# Mutating a nanobody against a DUF1801 protein

The target is a DUF1801-containing protein from a mine drainage metagenome, or possibly one domain of it.

Target sequence: MAPRKSDGAPPKAAPDLEQVAEAMRETIRAVGPELRVEQKWGTPWYIGQDLVVAVGAFGHHVGVEFWRGTSLRDPSHLLEGTGKNLRHVKLRTVADATNPEMRALVREAIRLDLVEEKRVR

Starting nanobody, numbered sequentially rather than by an antibody scheme: QVQLVESGGGSVQAGGSLRLSCAASGTTLSNRAAGWFRQAPGKEREGVAALRWGYGNTYYADSVKGRFTVSLDNAKNTVYLQMNSLKPEDTALYYCAAGEGGYSFAAFFEDAKYWGQGTQVTVSA

Structure prediction before any mutation:
Amino acid sequence: MAPRKSDGAPPKAAPDLEQVAEAMRETIRAVGPELRVEQKWGTPWYIGQDLVVAVGAFGHHVGVEFWRGTSLRDPSHLLEGTGKNLRHVKLRTVADATNPEMRALVREAIRLDLVEEKRVR
Amino acid sequence: QVQLVESGGGSVQAGGSLRLSCAASGTTLSNRAAGWFRQAPGKEREGVAALRWGYGNTYYADSVKGRFTVSLDNAKNTVYLQMNSLKPEDTALYYCAAGEGGYSFAAFFEDAKYWGQGTQVTVSA
């Protein structure tokens, strides 16, 4: 019998996705307290004049989707995706949800919502 | 080149069932969101159902919940729409589509990149 090798500590538990999602919702509320929440395609979206940002759990990540994602300044290259408009950020930890770069993305998304025309659907 | 080909449309009486198929080539549906839109005469195209493979998430429009089921056969690279308890208001041209999965299905329903040609479903009273 070969004993299992250990580094002396148990593996850390995976991040609690609900904790990460709630931290991200708190970040959004702090930056944009005027935003409303409505269900779109089964997910709550934060809405100003148009859709702004959504938070959803998916697989092993919390995802943050930005309605005007292609128009956001993203110097740290957090945004992923290939669509015409939407981009997303994958979050794995509470620290990801509260970092200054995420706050800056949300602030920019709100600014774009205020100055851009509502998209025709 | 990505190609989506729908099949399985047809005419059926109210209360009947049909299964639509959408075979994909040039991309693998198992790493995307895939699903269905429909457009009735004189109406705007609307999203019907979508799924993201490997994550277990599905979305259904309120008008079809409980009656329609979207599924994926990964081995055949094919997405299906099982339509039960069909009503005359389900009459439409049904389109298969595929796009990035995203985290809210918004990328699929607003930014879907690949589209089929459509298959007609007609439900008579």

Every structure and binding outcome described here is computed, not measured.

## The CDR2 and CDR3 loops

Candidate 1, G54R+G101N, is predicted to be advantageous and becomes the baseline, the design that later mutations build on. Neither position holds a steady target contact before or after. The pose shifts, separating binder Tyr59 from target Gly42 and binder Tyr103 from target Lys90, but the contacts do not explain the gain.

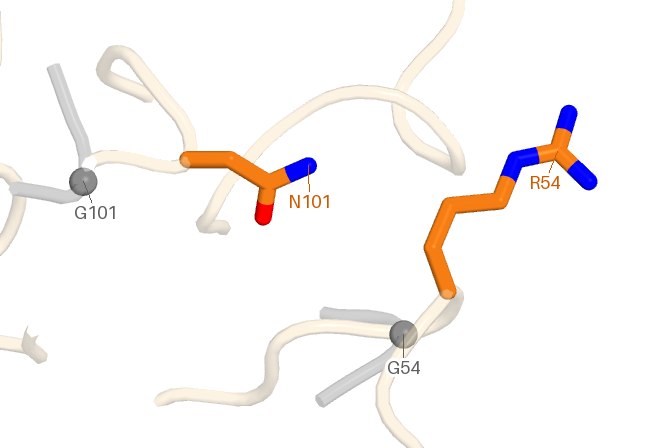
G54R+G101N, with old side chains gray and new ones orange; target residues, otherwise blue, are too distant to appear. Dashes in these pictures mark polar contacts in a single prediction; a bond that most other predictions lack is treated as absent in the text.

Candidate 2 makes Y55D in CDR2, a mutation predicted to be damaging. The tyrosine lies against target Pro11 and Phe58, whereas aspartate keeps only Phe58 as the binder shifts. In this baseline, a small charged group probably suits those nonpolar rings less well.

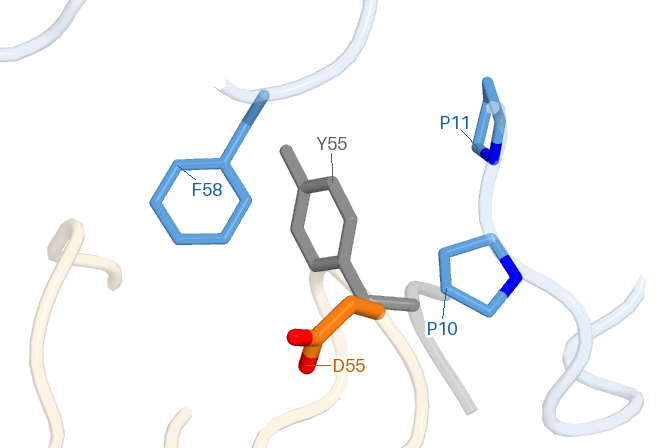
Y55D beside target Pro10, Pro11 and Phe58.

For candidate 3, G102N+A112G in CDR3, the predicted effect is damaging. Binder Asn102 hydrogen-bonds to target Glu65, which glycine only grazes, while position 112 stays marginal. However, binder Tyr103 loses its backbone hydrogen bond to that glutamate, and binder Asp111 its salt bridge to target Arg119. The new bond may come at the expense of better ones.

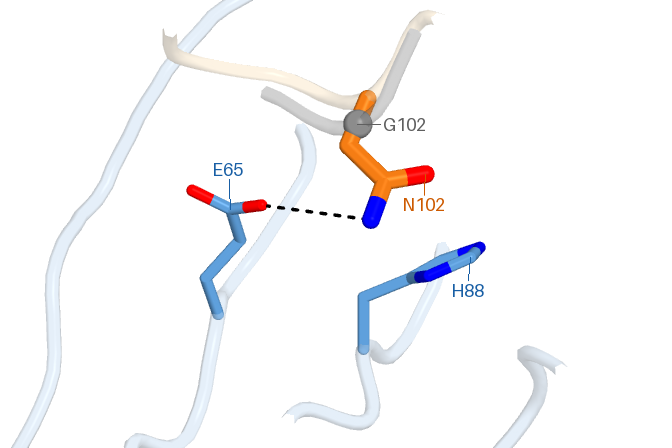
G102N near target Glu65 and His88.

Candidate 4 combines R52K+A106S+A112L+K113Q and is predicted to be strongly damaging. Binder Ser106 and Gln113 gain hydrogen bonds to target Trp45 and Thr82, respectively. Yet the pose moves, lysine gives up most of the arginine's contact with target Phe58, and binder Phe105 leaves target Trp41. Lost packing may outweigh the added bonds.

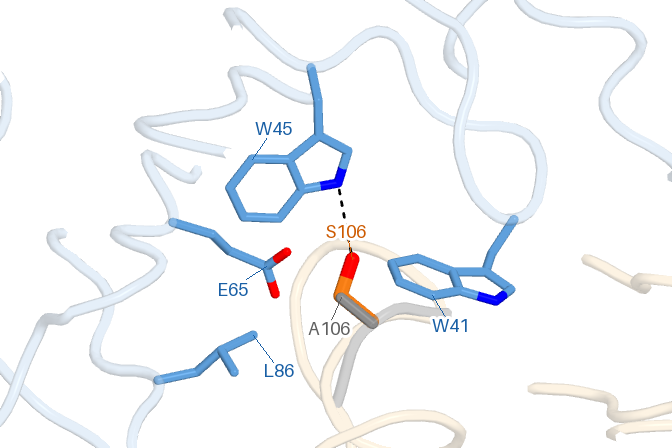
A106S among target Trp41, Trp45, Glu65 and Leu86.

## Around target Trp41, Glu65 and the Thr82–Leu86 loop

S104K+D111V, candidate 5, is predicted to be severely damaging, and no reliable complex emerges. In the baseline, binder Ser104 hydrogen-bonds to target Glu65. Binder Asp111 bonds to the backbone of target Lys84, Asn85 and Leu86 and pairs with target Arg119. Valine cannot accept hydrogen bonds as a carboxylate does, and lysine may be too long for the serine's site, so either could be responsible.

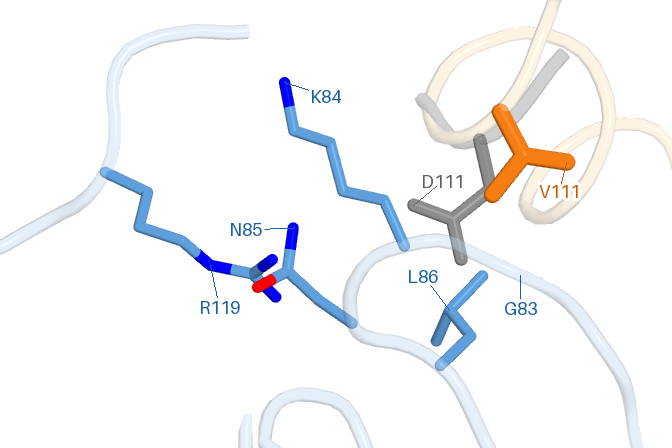
D111V with target Gly83 to Leu86 and Arg119.

Candidate 6, E100V+G102S+A106G+F109G, is also predicted to be severely damaging, with the binder's placement left uncertain. The mutations remove the Glu100 carboxylate that bonds to target Thr82, along with the Ala106 and Phe109 side chains that cover target Trp41. New glycines may loosen CDR3 as well, though these effects cannot be separated.

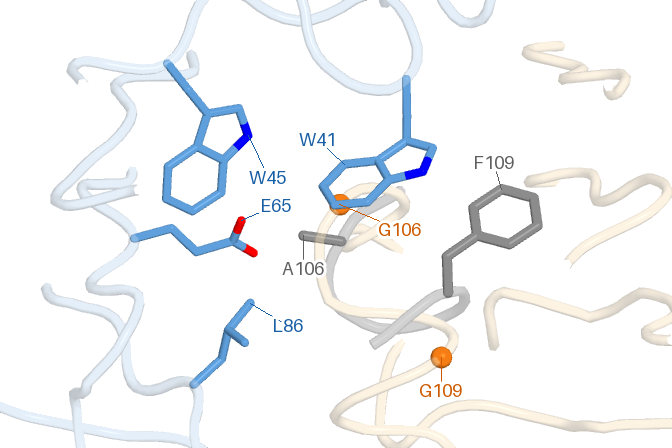
A106G+F109G laid onto the baseline pose, near target Trp41, Trp45, Glu65 and Leu86.

Candidate 7 carries Y59V, predicted to be strongly damaging. Valine still meets target Trp41 but lacks the tyrosine's contact with target Gly8. As the pose shifts, binder Glu100 loses target Thr82 and binder Tyr103 loses target His61. This suggests that the large CDR2 ring helps orient the whole nanobody, including CDR3.

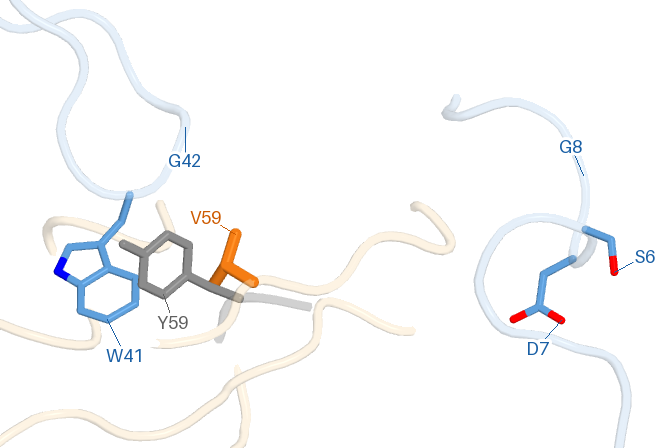
Y59V near target Gly8, Trp41 and Gly42.

In candidate 8, R52K+F105L is predicted to be damaging. Binder position 52 lets go of target Phe58, and leucine merely brushes target Trp41, where phenylalanine rests against both it and target Gly8. Salt bridges to target Arg119 and Arg121 vanish in the altered pose. Both mutations remove flat groups, which plausibly fit aromatic surfaces better.

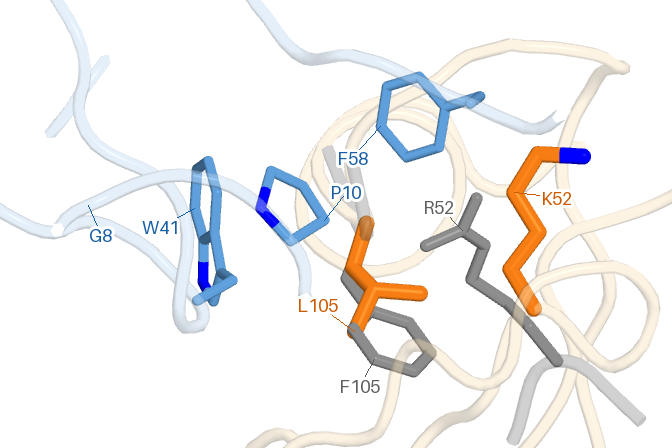
R52K+F105L with target Gly8, Pro10, Trp41 and Phe58.

Candidate 9 introduces R52Y+Y55P+S104Y+A107I, and the prediction is severely damaging. There is no dependable pose to inspect. Binder Ser104 and Ala107 both sit near target Glu65 in the baseline, so larger residues may crowd that strand, while the CDR2 mutations replace side chains that cover target Phe58.

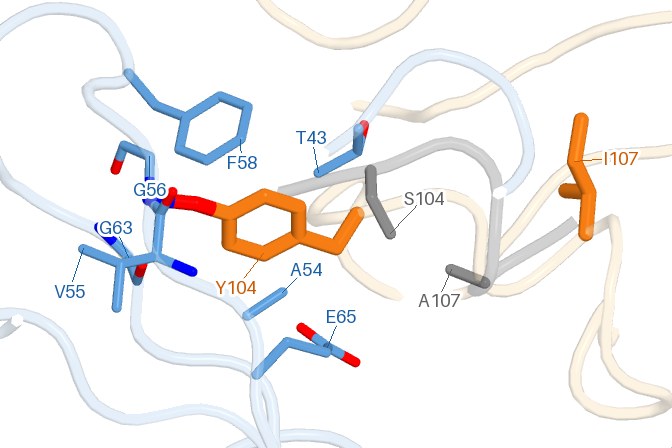
S104Y+A107I near target Thr43, Phe58, Gly63 and Glu65.

Y55W+T58Y+F109L+D111S, candidate 10, is predicted to be strongly damaging. The first three positions keep their target partners, but binder Ser111 only skims target Gly83 and Lys84, without the aspartate's hydrogen bonds or salt bridge. Binder Glu110 picks up bonds to target Asn85 and Leu86, apparently not enough. Losing Asp111 is a likely cause, although packing elsewhere suffers too.

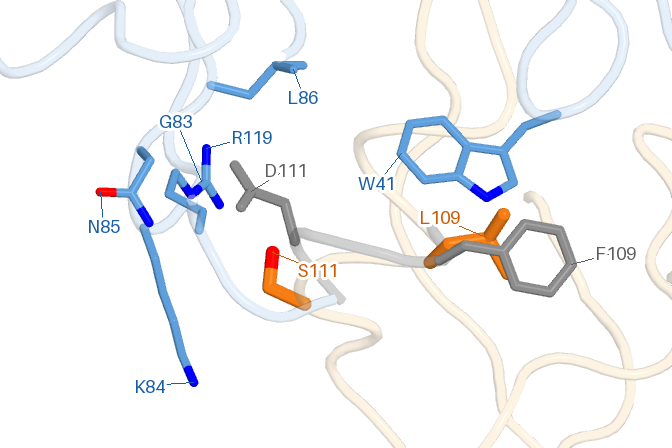
F109L+D111S with target Trp41, Gly83 to Leu86 and Arg119.

Candidate 11, T58V+S104R, is predicted to be damaging. Binder position 58 loses its backbone bond to target Gly8. Arginine might seem a natural partner for target Glu65, yet it hardly engages it, and the serine's hydrogen bond is gone. The binder shifts, taking its Phe105 and Glu110 off target Trp41. Fit seems to matter more here than complementary charge.

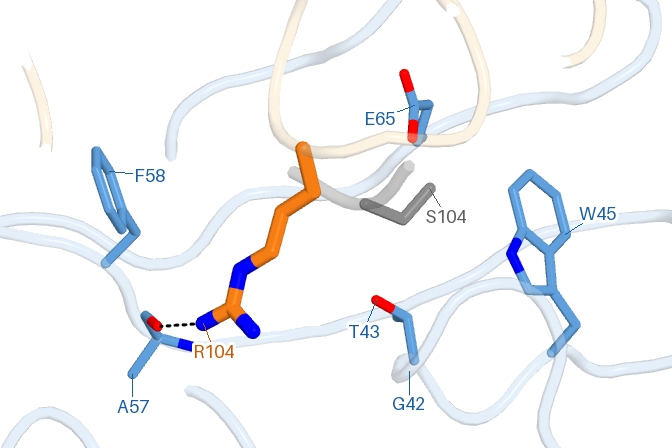
S104R among target Thr43, Trp45, Ala57, Phe58 and Glu65.

## The far end of CDR3

Candidate 12 makes E110A, which is predicted to be advantageous and joins the baseline. Glutamate contacts target Trp41 and Trp67 and forms a salt bridge with target Arg121. Alanine retains only the Trp67 contact, but its backbone now hydrogen-bonds to target Arg119. A small nonpolar residue may avoid the cost of stripping water from a charge beside the tryptophans.

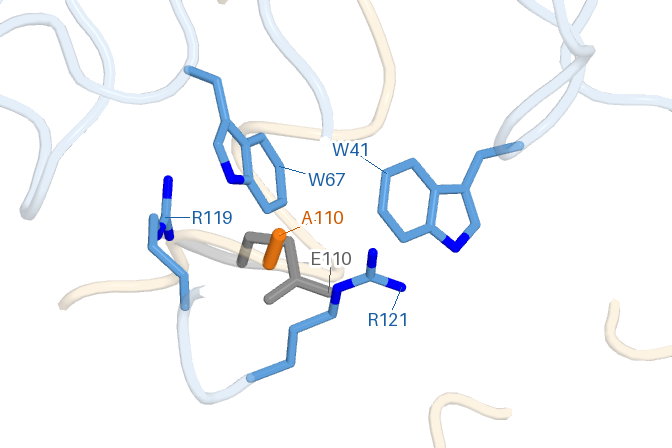
E110A with target Trp41, Trp67, Arg119 and Arg121.

With A112P, candidate 13 is predicted to be strongly damaging. Alanine only grazes target Lys84, and proline has no lasting contact. Still, the pose changes as far away as CDR2, where binder Asn57 loses its bonds to the backbone of target Gly8 and Ala9. Proline's restricted backbone probably reshapes CDR3 and reseats the binder.

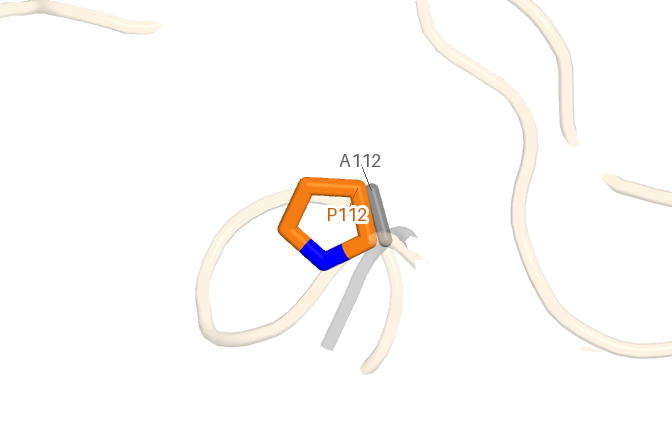
A112P with the old binder laid onto the new pose and no target residue near enough to draw.

Candidate 14, T58I+S104E+F109L+D111R, is predicted to be severely damaging and yields no trustworthy pose. In the baseline arrangement, binder Glu104 would face target Glu65, and binder Arg111 would face target Arg119. Repulsion between like charges is a reasonable explanation, though the other mutations may contribute.

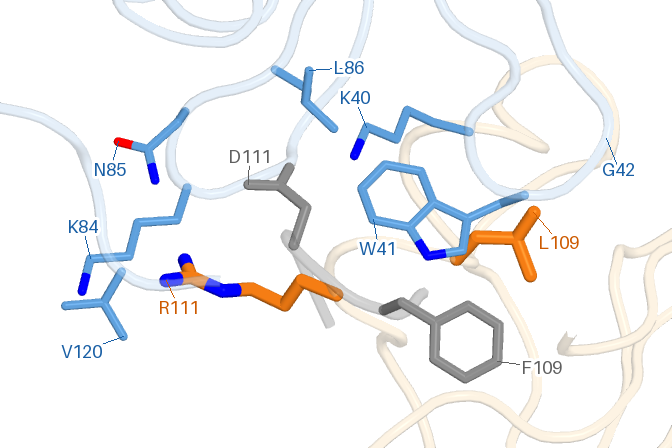
F109L+D111R near target Trp41, Lys84, Asn85 and Leu86.

## Around target Phe58 and His61

For candidate 15, A34V+Y55G+N57S+Y103F, the predicted effect is strongly damaging. Binder position 34 stays out of contact, while Gly55 and Ser57 give up target Pro11, Phe58, Gly8 and Ala9 as the pose shifts. Binder Phe103 remains against target Phe58, Gly63 and His88 but lacks the backbone bond to target Glu65. No single loss can take the blame.

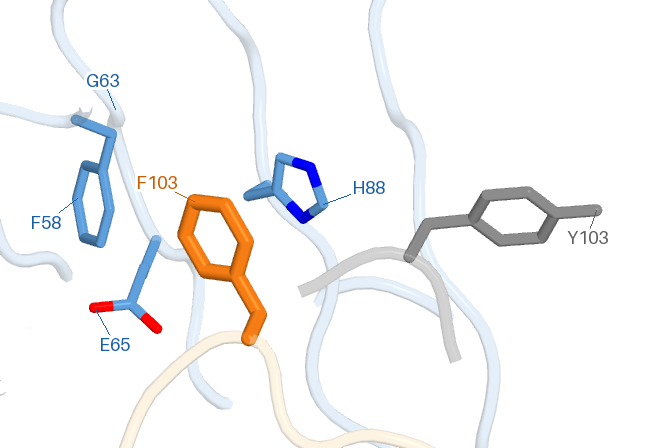
Y103F with the old binder laid onto the new pose, beside target Phe58, Gly63, Glu65 and His88.

Y103H, candidate 16, is predicted to be damaging. Histidine preserves the tyrosine's contacts and adds a hydrogen bond to target His61, while binder Tyr55 slips off target Pro11. The local contacts do not account for the decline.

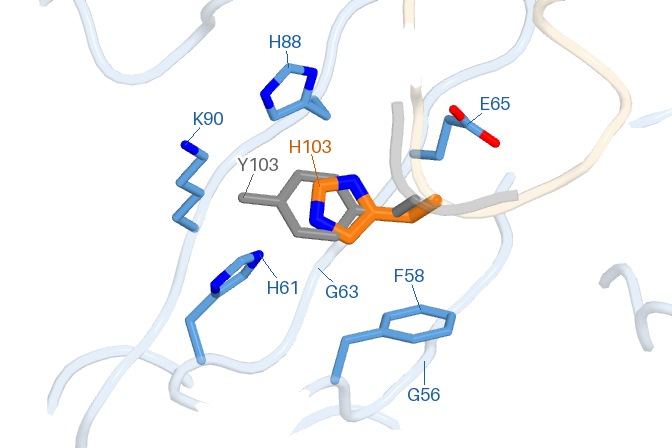
Y103H among target Phe58, His61, Glu65 and His88.

Candidate 17 combines R52L+Y55D+N57S+G99A, is predicted to be advantageous, and becomes the baseline. None of the new residues steadily touches the target, and CDR2 releases bonds to target Lys5, Gly8 and Ala9. In the shifted pose, binder Glu100 meets target Gly83, binder Asn101 bonds to target Thr82, and binder Ser104 reaches target Phe58. Better seating of CDR3 may explain the gain. Y55D, unfavorable alone, now belongs to a favorable set, so a single result need not predict a combination.

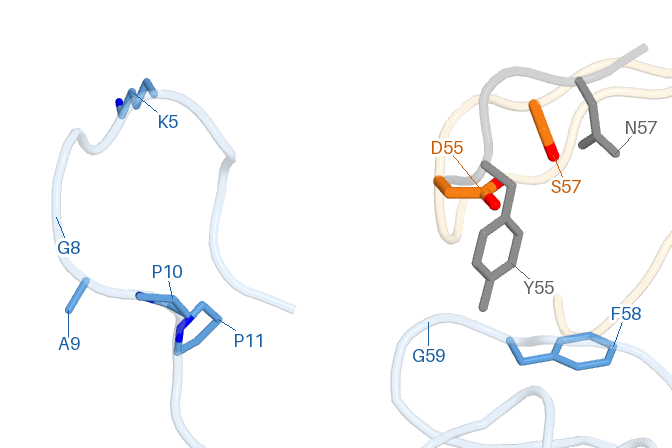
Y55D+N57S near target Gly8, Ala9, Pro11 and Phe58.

Candidate 18, L52R+Y103F, is predicted to be strongly damaging. The restored arginine only brushes target Phe58. Phenylalanine keeps the ring contacts but loses the tyrosine's hydrogen bond to target His61 in this baseline. Despite gains elsewhere, binder Tyr59 leaves target Trp41, and binder Glu100 leaves target Thr82 and Gly83. Either mutation could be unsettling the pose.

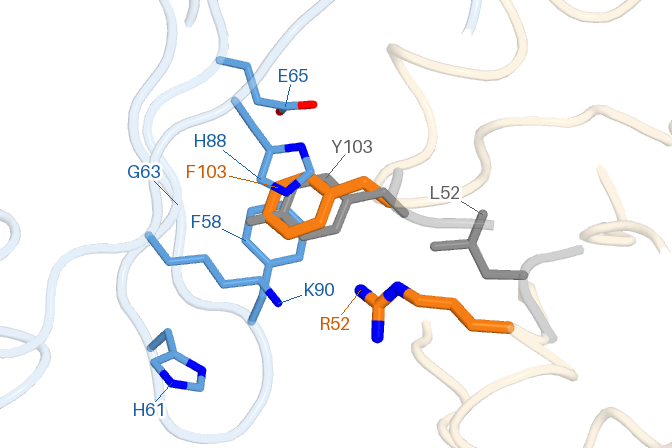
L52R+Y103F with target Phe58, His61, Glu65 and His88.

## The whole interface

The best design is candidate 17, which carries R52L+G54R+Y55D+N57S+G99A+G101N+E110A. Relative to the start, this set is predicted to be highly advantageous.

Final sequence: QVQLVESGGGSVQAGGSLRLSCAASGTTLSNRAAGWFRQAPGKEREGVAALLWRDGSTYYADSVKGRFTVSLDNAKNTVYLQMNSLKPEDTALYYCAAAENGYSFAAFFADAKYWGQGTQVTVSA

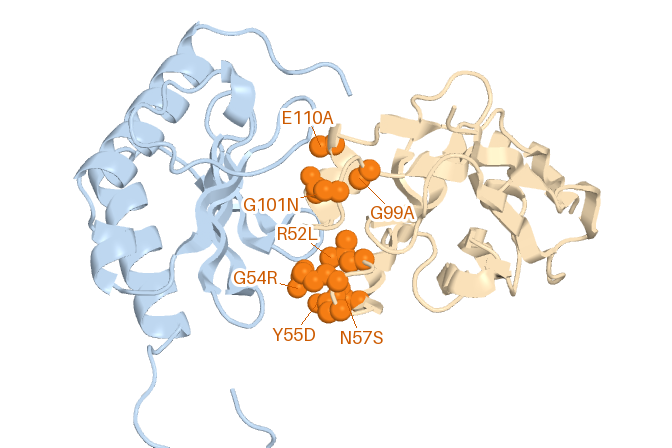
The final complex, with the target pale blue, the binder pale orange and mutated side chains as orange spheres.

The predictions favor an interface carried mainly by CDR3. Binder Asp111 offers a short carboxylate to the target's Asn85–Leu86 backbone and Arg119, and binder Ser104 a small hydroxyl to target Glu65. Binder Tyr103 sets an aromatic ring against target Phe58 and His88 while bonding to target His61. Polar Glu100 and Asn101 on the binder meet the loop around target Thr82.

Around target Trp41, the favored binder residues are aromatic at 59 and 109 and small and nonpolar at 106 and 110, with single mutations supporting Tyr59 and Ala110. The contacts of binder positions 52, 55 and 57 appear dispensable in a suitable combination, with binder Arg54 ending up against target Phe58.

The predictions disfavor proline at binder position 112 and replacing Tyr103. They also disfavor bulky or charged residues at 104 and losing Asp111, although that evidence comes only from combined mutations. An added hydrogen bond is best judged alongside what the rest of the interface gives up.